Target, the quinol monooxygenase YgiN from Mucilaginibacter: MNSKIKLIANIDILPGFEEEVKNAMVAMAMETRKETGCELFLVNTREDSPQMIVNYEVYQNQEAFELHKTYAYAATFFDYVKGKIKDDKIEVVYLTGLSS

Starting antibody Fv: VH: EVQLQQSGPELVQPGASVKISCKTSGYLFKFFATHWVKQSHGKSLEWIGGIVPVIGKISYKQSFKDKATLTVDKSSSTAYMELNSLTSEDSAVYYCATETFDYWGQGTLVTVSA VL: DILLTQSPAILSVSPGERVSFSCRASQSVKDLLHWFQQRINGSPRLLIEYASKLASGIPSRFSGSGSGTDFTLTINSVESEDIADYYCQQSLGWTATFGSGTKLEIK

This is the structural model for those sequences.
Amino acid sequence: MNSKIKLIANIDILPGFEEEVKNAMVAMAMETRKETGCELFLVNTREDSPQMIVNYEVYQNQEAFELHKTYAYAATFFDYVKGKIKDDKIEVVYLTGLSS
Amino acid sequence: EVQLQQSGPELVQPGASVKISCKTSGYLFKFFATHWVKQSHGKSLEWIGGIVPVIGKISYKQSFKDKATLTVDKSSSTAYMELNSLTSEDSAVYYCATETFDYWGQGTLVTVSA
Amino acid sequence: DILLTQSPAILSVSPGERVSFSCRASQSVKDLLHWFQQRINGSPRLLIEYASKLASGIPSRFSGSGSGTDFTLTINSVESEDIADYYCQQSLGWTATFGSGTKLEIK
């Protein structure tokens, strides 16, 4: 029985902040990939909308995803991007796997 | 390669101040905390505080809040700790470390003369 | 402040023995508990991160377990190079705490 958490995280970067937010996300990704509960953390932008960060993330379970949000480097990212992303919001879209 | 290179040993008089540097390389310094740790001779490790450059967040252990001042120079990727009003109880080795403590400086010996 | 209590203060074992180090937190630190080795005159060295993940370059004889408040570091077959002080450390939020340490001695 698969209890893994699979998600897309979307971030709409406000004009003028693209490099700052992208660099901060890359820094956070380097540490996130070391988390015991993080199985995959891929950071991308949309080709047709390069201000849109789109992450594909996989965590062992819901607890691992909640823990990720409490780590210092994640908290630093969230504080740093305030006022630099639309609505100060990261949109999380949960996914159901069709193949393994 | 991640490196933290600390300034050399200090011999100082009681009541003086000292400023220790920690020059870093090989990682994204400004996005992560730099931590400072005290170890008196034969004693355990004691966290002093940490600083995150890009958000300006400085955290101190309460007992060090009036003793230590943490700063950074983002352009040179260097962290600093100043210790004020030194007494013999401040004689110790002081380390800097990365956010997850996976890399440490070599330590800086501070000796406060009697 | 979160307190980390390490026990015992000193462990004395023979080469090849299995040894375990205990660390108890005064409140839950989730999996944010890490283990360090410090040999005489050396800087601390990360052994285990996130309670159970072996750090890069660390021999597989080291392992960690636990979550919440009770954590264990284990060396499954002690070698003479393992003579050192061992510390647990928590990193909840932007703060950190070290335990008081356990000295490992080889008989």

The site was a mostly helical surface spanning target residues 20–36 and 67–80. The heavy chain (HC) covered Ala27, Tyr73 and Tyr80, the light chain (LC) gathered around the loop residue Tyr71, and both reached Lys34 and Thr76. Binder residues are marked HC or LC and numbered sequentially along each chain; unmarked residues are the target's. All structures and binding outcomes here were computed, not measured. Each mutant was made from and compared with the reference, the best design up to that point.

## Mutant 1

HC Ile55 to Ser (CDR-H2) was paired with LC Lys53 to Thr (CDR-L2). The isoleucine had rested against Thr76, Asp79 and Tyr80, and the lysine had hydrogen-bonded to the Lys34 backbone. Computed binding went down sharply, and both edits were dropped. No reliable pose emerged. Lost hydrophobic packing, a lost hydrogen bond or both could have been responsible.

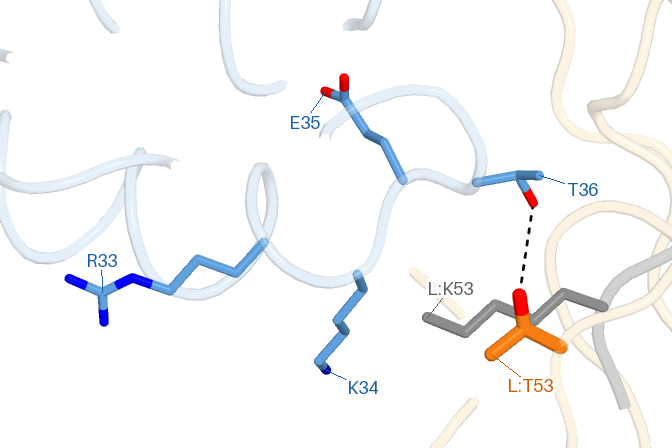
LC Lys53 to Thr, with the old side chain gray, the new one orange, and target Arg33, Lys34, Glu35 and Thr36 blue. These views use one predicted model apiece and draw its polar contacts as dashes; the text counts only contacts that most of the models share.

## Mutant 2

LC Lys53 to Glu changed only the residue bonded to the Lys34 backbone. This mutant was predicted to bind far worse and was discarded. It could not be placed with confidence. Glutamate cannot donate a hydrogen bond to a backbone carbonyl, and threonine may have been too short, so the position probably needed a long donor.

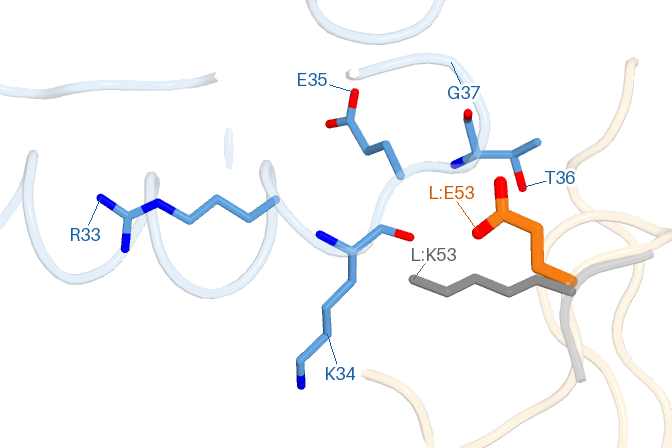
LC Lys53 to Glu, laid onto the reference pose beside target Arg33 through Gly37.

## Mutant 3

HC Phe31 to Ile (CDR-H1) replaced a ring lying against Asn23, Ala24, Ala27 and Tyr80. Computed binding fell steeply, so the reference stood. There was no dependable pose to inspect, but a smaller, branched side chain probably could not bridge the two helical stretches as the flat ring had.

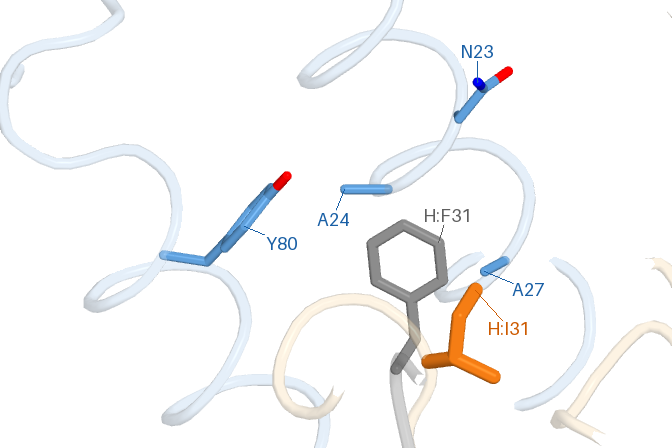
HC Phe31 to Ile among target Asn23, Ala24, Ala27 and Tyr80.

## Mutant 4

LC Leu32 to Val (CDR-L1) shortened a side chain that touched Tyr71. Predicted binding was about the same, and the edit was not kept. Valine made no consistent target contact, suggesting that the leucine's packing had contributed little.

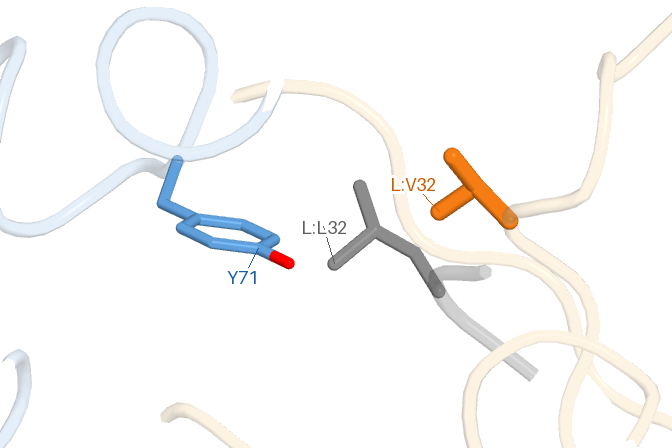
LC Leu32 to Val beside target Tyr71.

## Mutant 5

LC Glu49 to Leu (framework) came with LC Trp94 to Tyr (CDR-L3). The glutamate had lacked a stable contact, while the tryptophan had touched Ala75 and hydrogen-bonded to Thr76. The mutant was predicted to bind better and became the reference.

LC Leu49 now leaned on Lys34. LC Tyr94 touched Ala72 and hydrogen-bonded to the Thr76 side chain and the backbones of Ala72 and Thr76. Nearby, LC Tyr50 gained packing against Lys34 and a bond from its backbone to Thr36, and LC Lys53 bonded to the Arg33 backbone. Tyr73, however, lost its contact with HC Phe32 and its backbone bond to HC Glu99. A closer fit around Lys34 or the tyrosine's new bonds may have helped, but neither edit was tested alone.

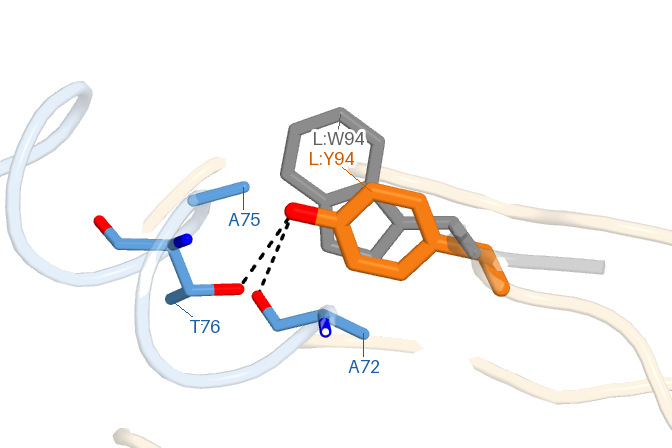
LC Trp94 to Tyr with target Ala72, Ala75 and Thr76.

## Mutant 6

HC Val52 to Ser and HC Val54 to Phe both lay in CDR-H2, where the first valine had grazed Thr76 and the second had sat against Tyr80. Computed binding went far down, and neither edit was retained. No trustworthy pose was found. The ring may have crowded Tyr80, or the serine may have left the loop poorly supported.

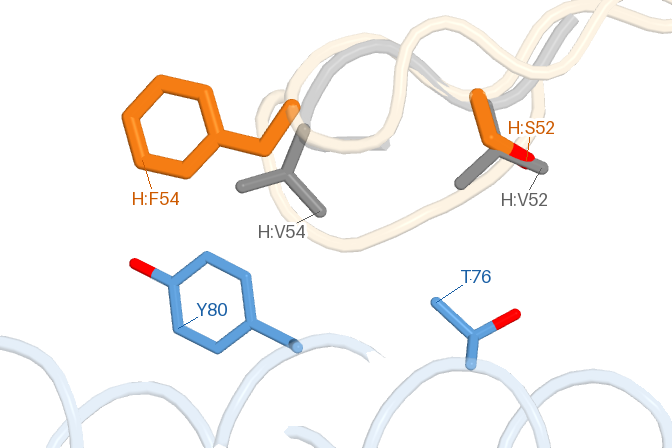
HC Val52 to Ser and HC Val54 to Phe near target Thr76 and Tyr80.

## Mutant 7

HC Phe32 to Tyr (CDR-H1) added a hydroxyl to a ring touching Ala27 and Glu31. Computed binding went up, and the edit joined the reference. Tyrosine preserved both contacts and added a hydrogen bond to the Ala27 backbone. Gaining that bond without giving up packing probably explained the improvement.

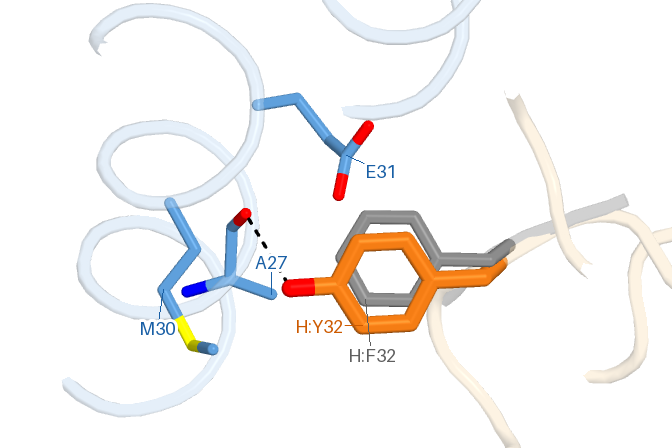
HC Phe32 to Tyr against target Ala27, Met30 and Glu31.

## Mutant 8

LC Asp31 to Val (CDR-L1) replaced a residue that both touched and hydrogen-bonded to Tyr71. The mutant was predicted to bind about as well as the reference, which stayed. Valine only brushed Leu67 and Tyr71, while LC Leu32 picked up Leu67 and LC Tyr94 picked up Ala75. Perhaps the hydrogen bond was worth little, or the new packing offset its loss.

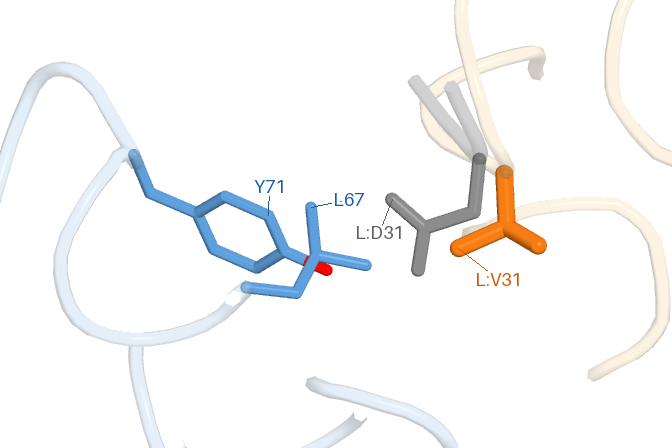
LC Asp31 to Val near target Leu67 and Tyr71.

## Mutant 9

LC Leu32 to Asn put an amide where leucine had touched Tyr71. The result was predicted to bind better and was carried forward as the reference. Asparagine still lay against Tyr71, so the contacts did not explain the gain. A polar group of similar size may have suited this spot better than leucine or valine.

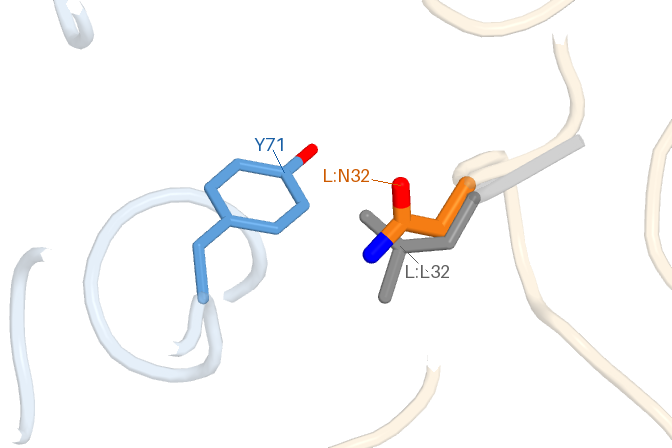
LC Leu32 to Asn beside target Tyr71.

## Mutant 10

HC Val54 to Ile was combined with HC Glu99 to Tyr (CDR-H3). The valine had contacted Tyr80, and the glutamate Glu31 and Tyr73. A large drop in computed binding left the reference unchanged. Isoleucine still met Tyr80, tyrosine touched Ala72 and Tyr73 but not Glu31, and LC Leu49 regained packing on Lys34. These contacts did not account for so large a loss. Extra bulk at either position, or removal of the charge, may have been costly.

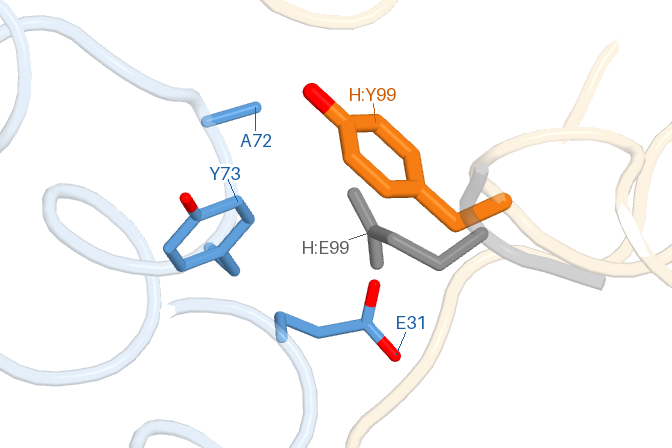
HC Glu99 to Tyr with target Glu31, Ala72 and Tyr73.

## Mutant 11

LC Gly93 to Pro (CDR-L3) altered a residue in glancing contact with Ala72. The mutant was predicted to bind worse and was set aside. Proline did pack against Ala72, but its ring restricts the backbone and may have disfavored a loop shape that glycine allowed.

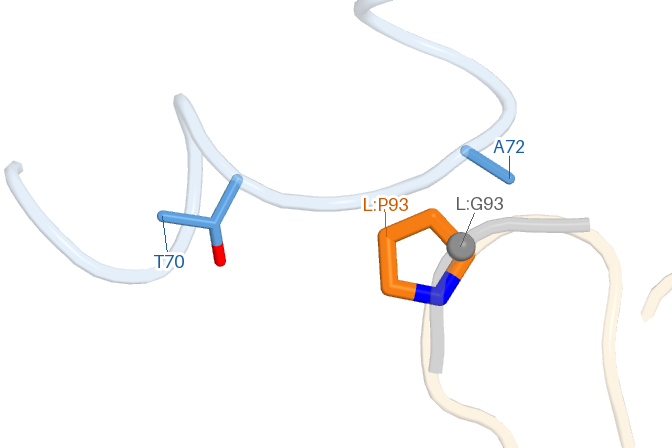
LC Gly93 to Pro near target Thr70 and Ala72.

## Mutant 12

HC Tyr32 to Trp accompanied LC Asn32 to Ser. The tyrosine had touched Ala27 and Glu31 and bonded to the Ala27 backbone, while the asparagine had rested on Tyr71. Computed binding went down, and both edits were dropped. Tryptophan touched and hydrogen-bonded to Glu31 but lost Ala27, serine scarcely reached Tyr71, and HC Glu99 lost Tyr73. Either an oversized ring or an undersized polar group could have loosened the fit.

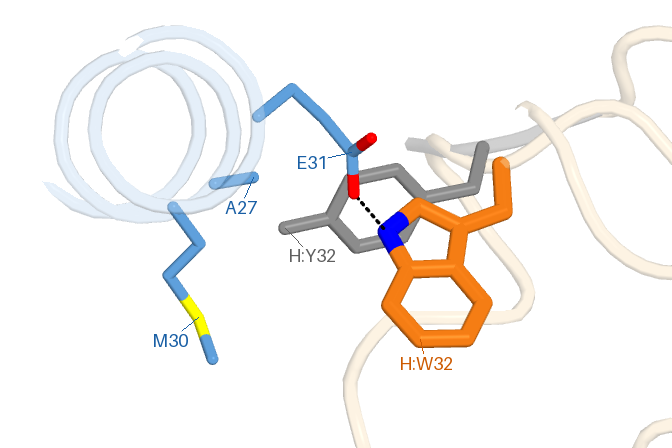
HC Tyr32 to Trp with target Ala27, Met30 and Glu31.

## Mutant 13

LC Asp31 to Asn removed the charge from a residue that now touched Leu67 and hydrogen-bonded to Tyr71. Computed binding held roughly level, so aspartate stayed. Asparagine made both contacts, suggesting that neither required a negative charge.

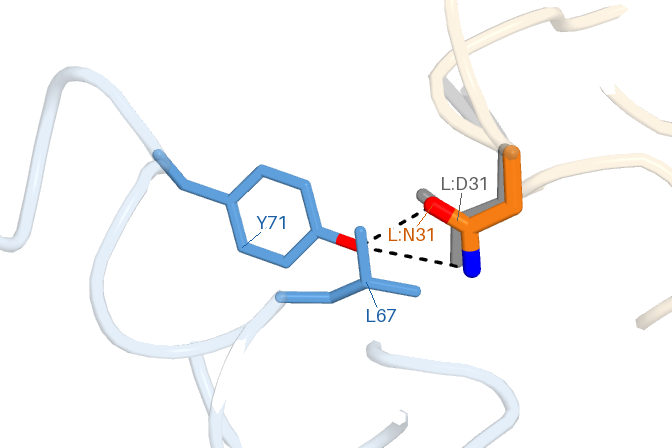
LC Asp31 to Asn beside target Leu67 and Tyr71.

## Mutant 14

LC Asp31 to His put a ring at the same contact with Leu67 and Tyr71. Little changed in predicted binding, and the edit was not adopted. Histidine only skimmed Glu63 and Leu67 and made no bond to Tyr71. As with valine, that bond appeared dispensable.

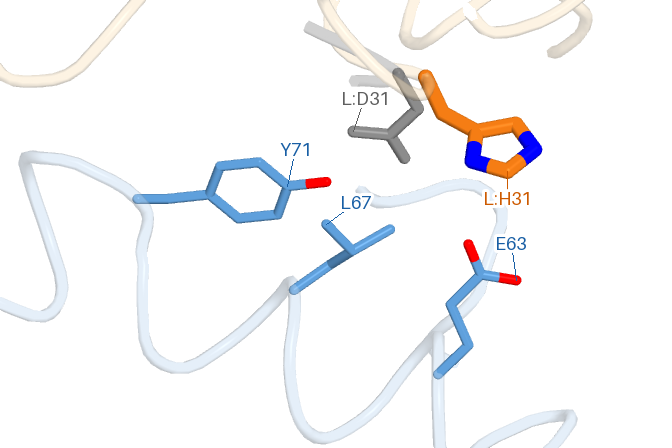
LC Asp31 to His near target Glu63, Leu67 and Tyr71.

## Mutant 15

HC Phe31 to Asn was paired with LC Asp31 to Ile. The ring had contacted Asn23, Ala24, Ala27 and Tyr80, and the aspartate Leu67 and Tyr71. This mutant was predicted to bind far worse and was not kept. Asparagine retained only Ala27, isoleucine retained only Leu67, and LC Lys53 lost its packing against Lys34 and Thr36. Losing the ring was the likelier cause, since replacing it alone had been very costly while LC position 31 had tolerated varied edits.

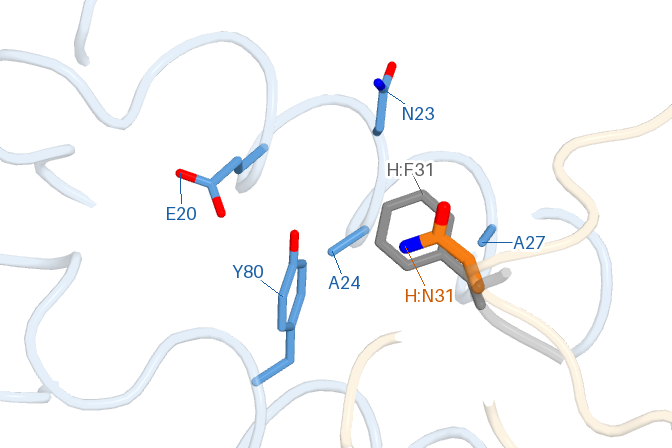
HC Phe31 to Asn among target Glu20, Asn23, Ala24, Ala27 and Tyr80.

## The final design

The best design was mutant 9, carrying HC Phe32 to Tyr, LC Leu32 to Asn, LC Glu49 to Leu and LC Trp94 to Tyr. It was predicted to bind far better than the start, with a confidently modelled interface.

Final sequence: VH: EVQLQQSGPELVQPGASVKISCKTSGYLFKFYATHWVKQSHGKSLEWIGGIVPVIGKISYKQSFKDKATLTVDKSSSTAYMELNSLTSEDSAVYYCATETFDYWGQGTLVTVSA VL: DILLTQSPAILSVSPGERVSFSCRASQSVKDNLHWFQQRINGSPRLLILYASKLASGIPSRFSGSGSGTDFTLTINSVESEDIADYYCQQSLGYTATFGSGTKLEIK

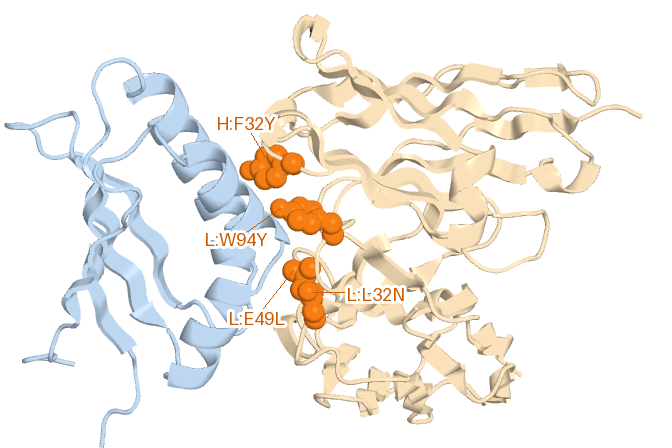
The final complex, with the target pale blue, the binder pale orange and side chains changed from the start as orange spheres.

## What the predictions favored

On the helices around Ala27 and Tyr80, the predictions favored two aromatic residues: HC Phe31 to span the surface and HC Tyr32 to combine packing with a backbone hydrogen bond. Around Arg33 and Lys34 they favored a long donor, LC Lys53. LC Leu49 and LC Tyr94 were favored as a pair, and asparagine did best at LC position 32 against Tyr71. LC position 31 was permissive.

The final model also held Lys34 through a salt bridge with HC Asp102 and a hydrogen bond with HC Thr100, while LC Tyr50 contacted both target stretches. None of these three positions was edited, so their importance remained untested.

The clearest things to avoid were losing the ring at HC position 31, an acid at LC position 53 and proline at LC position 93. Paired edits argued less directly for keeping HC Val52, HC Val54, HC Ile55 and HC Glu99, and against tryptophan at HC position 32.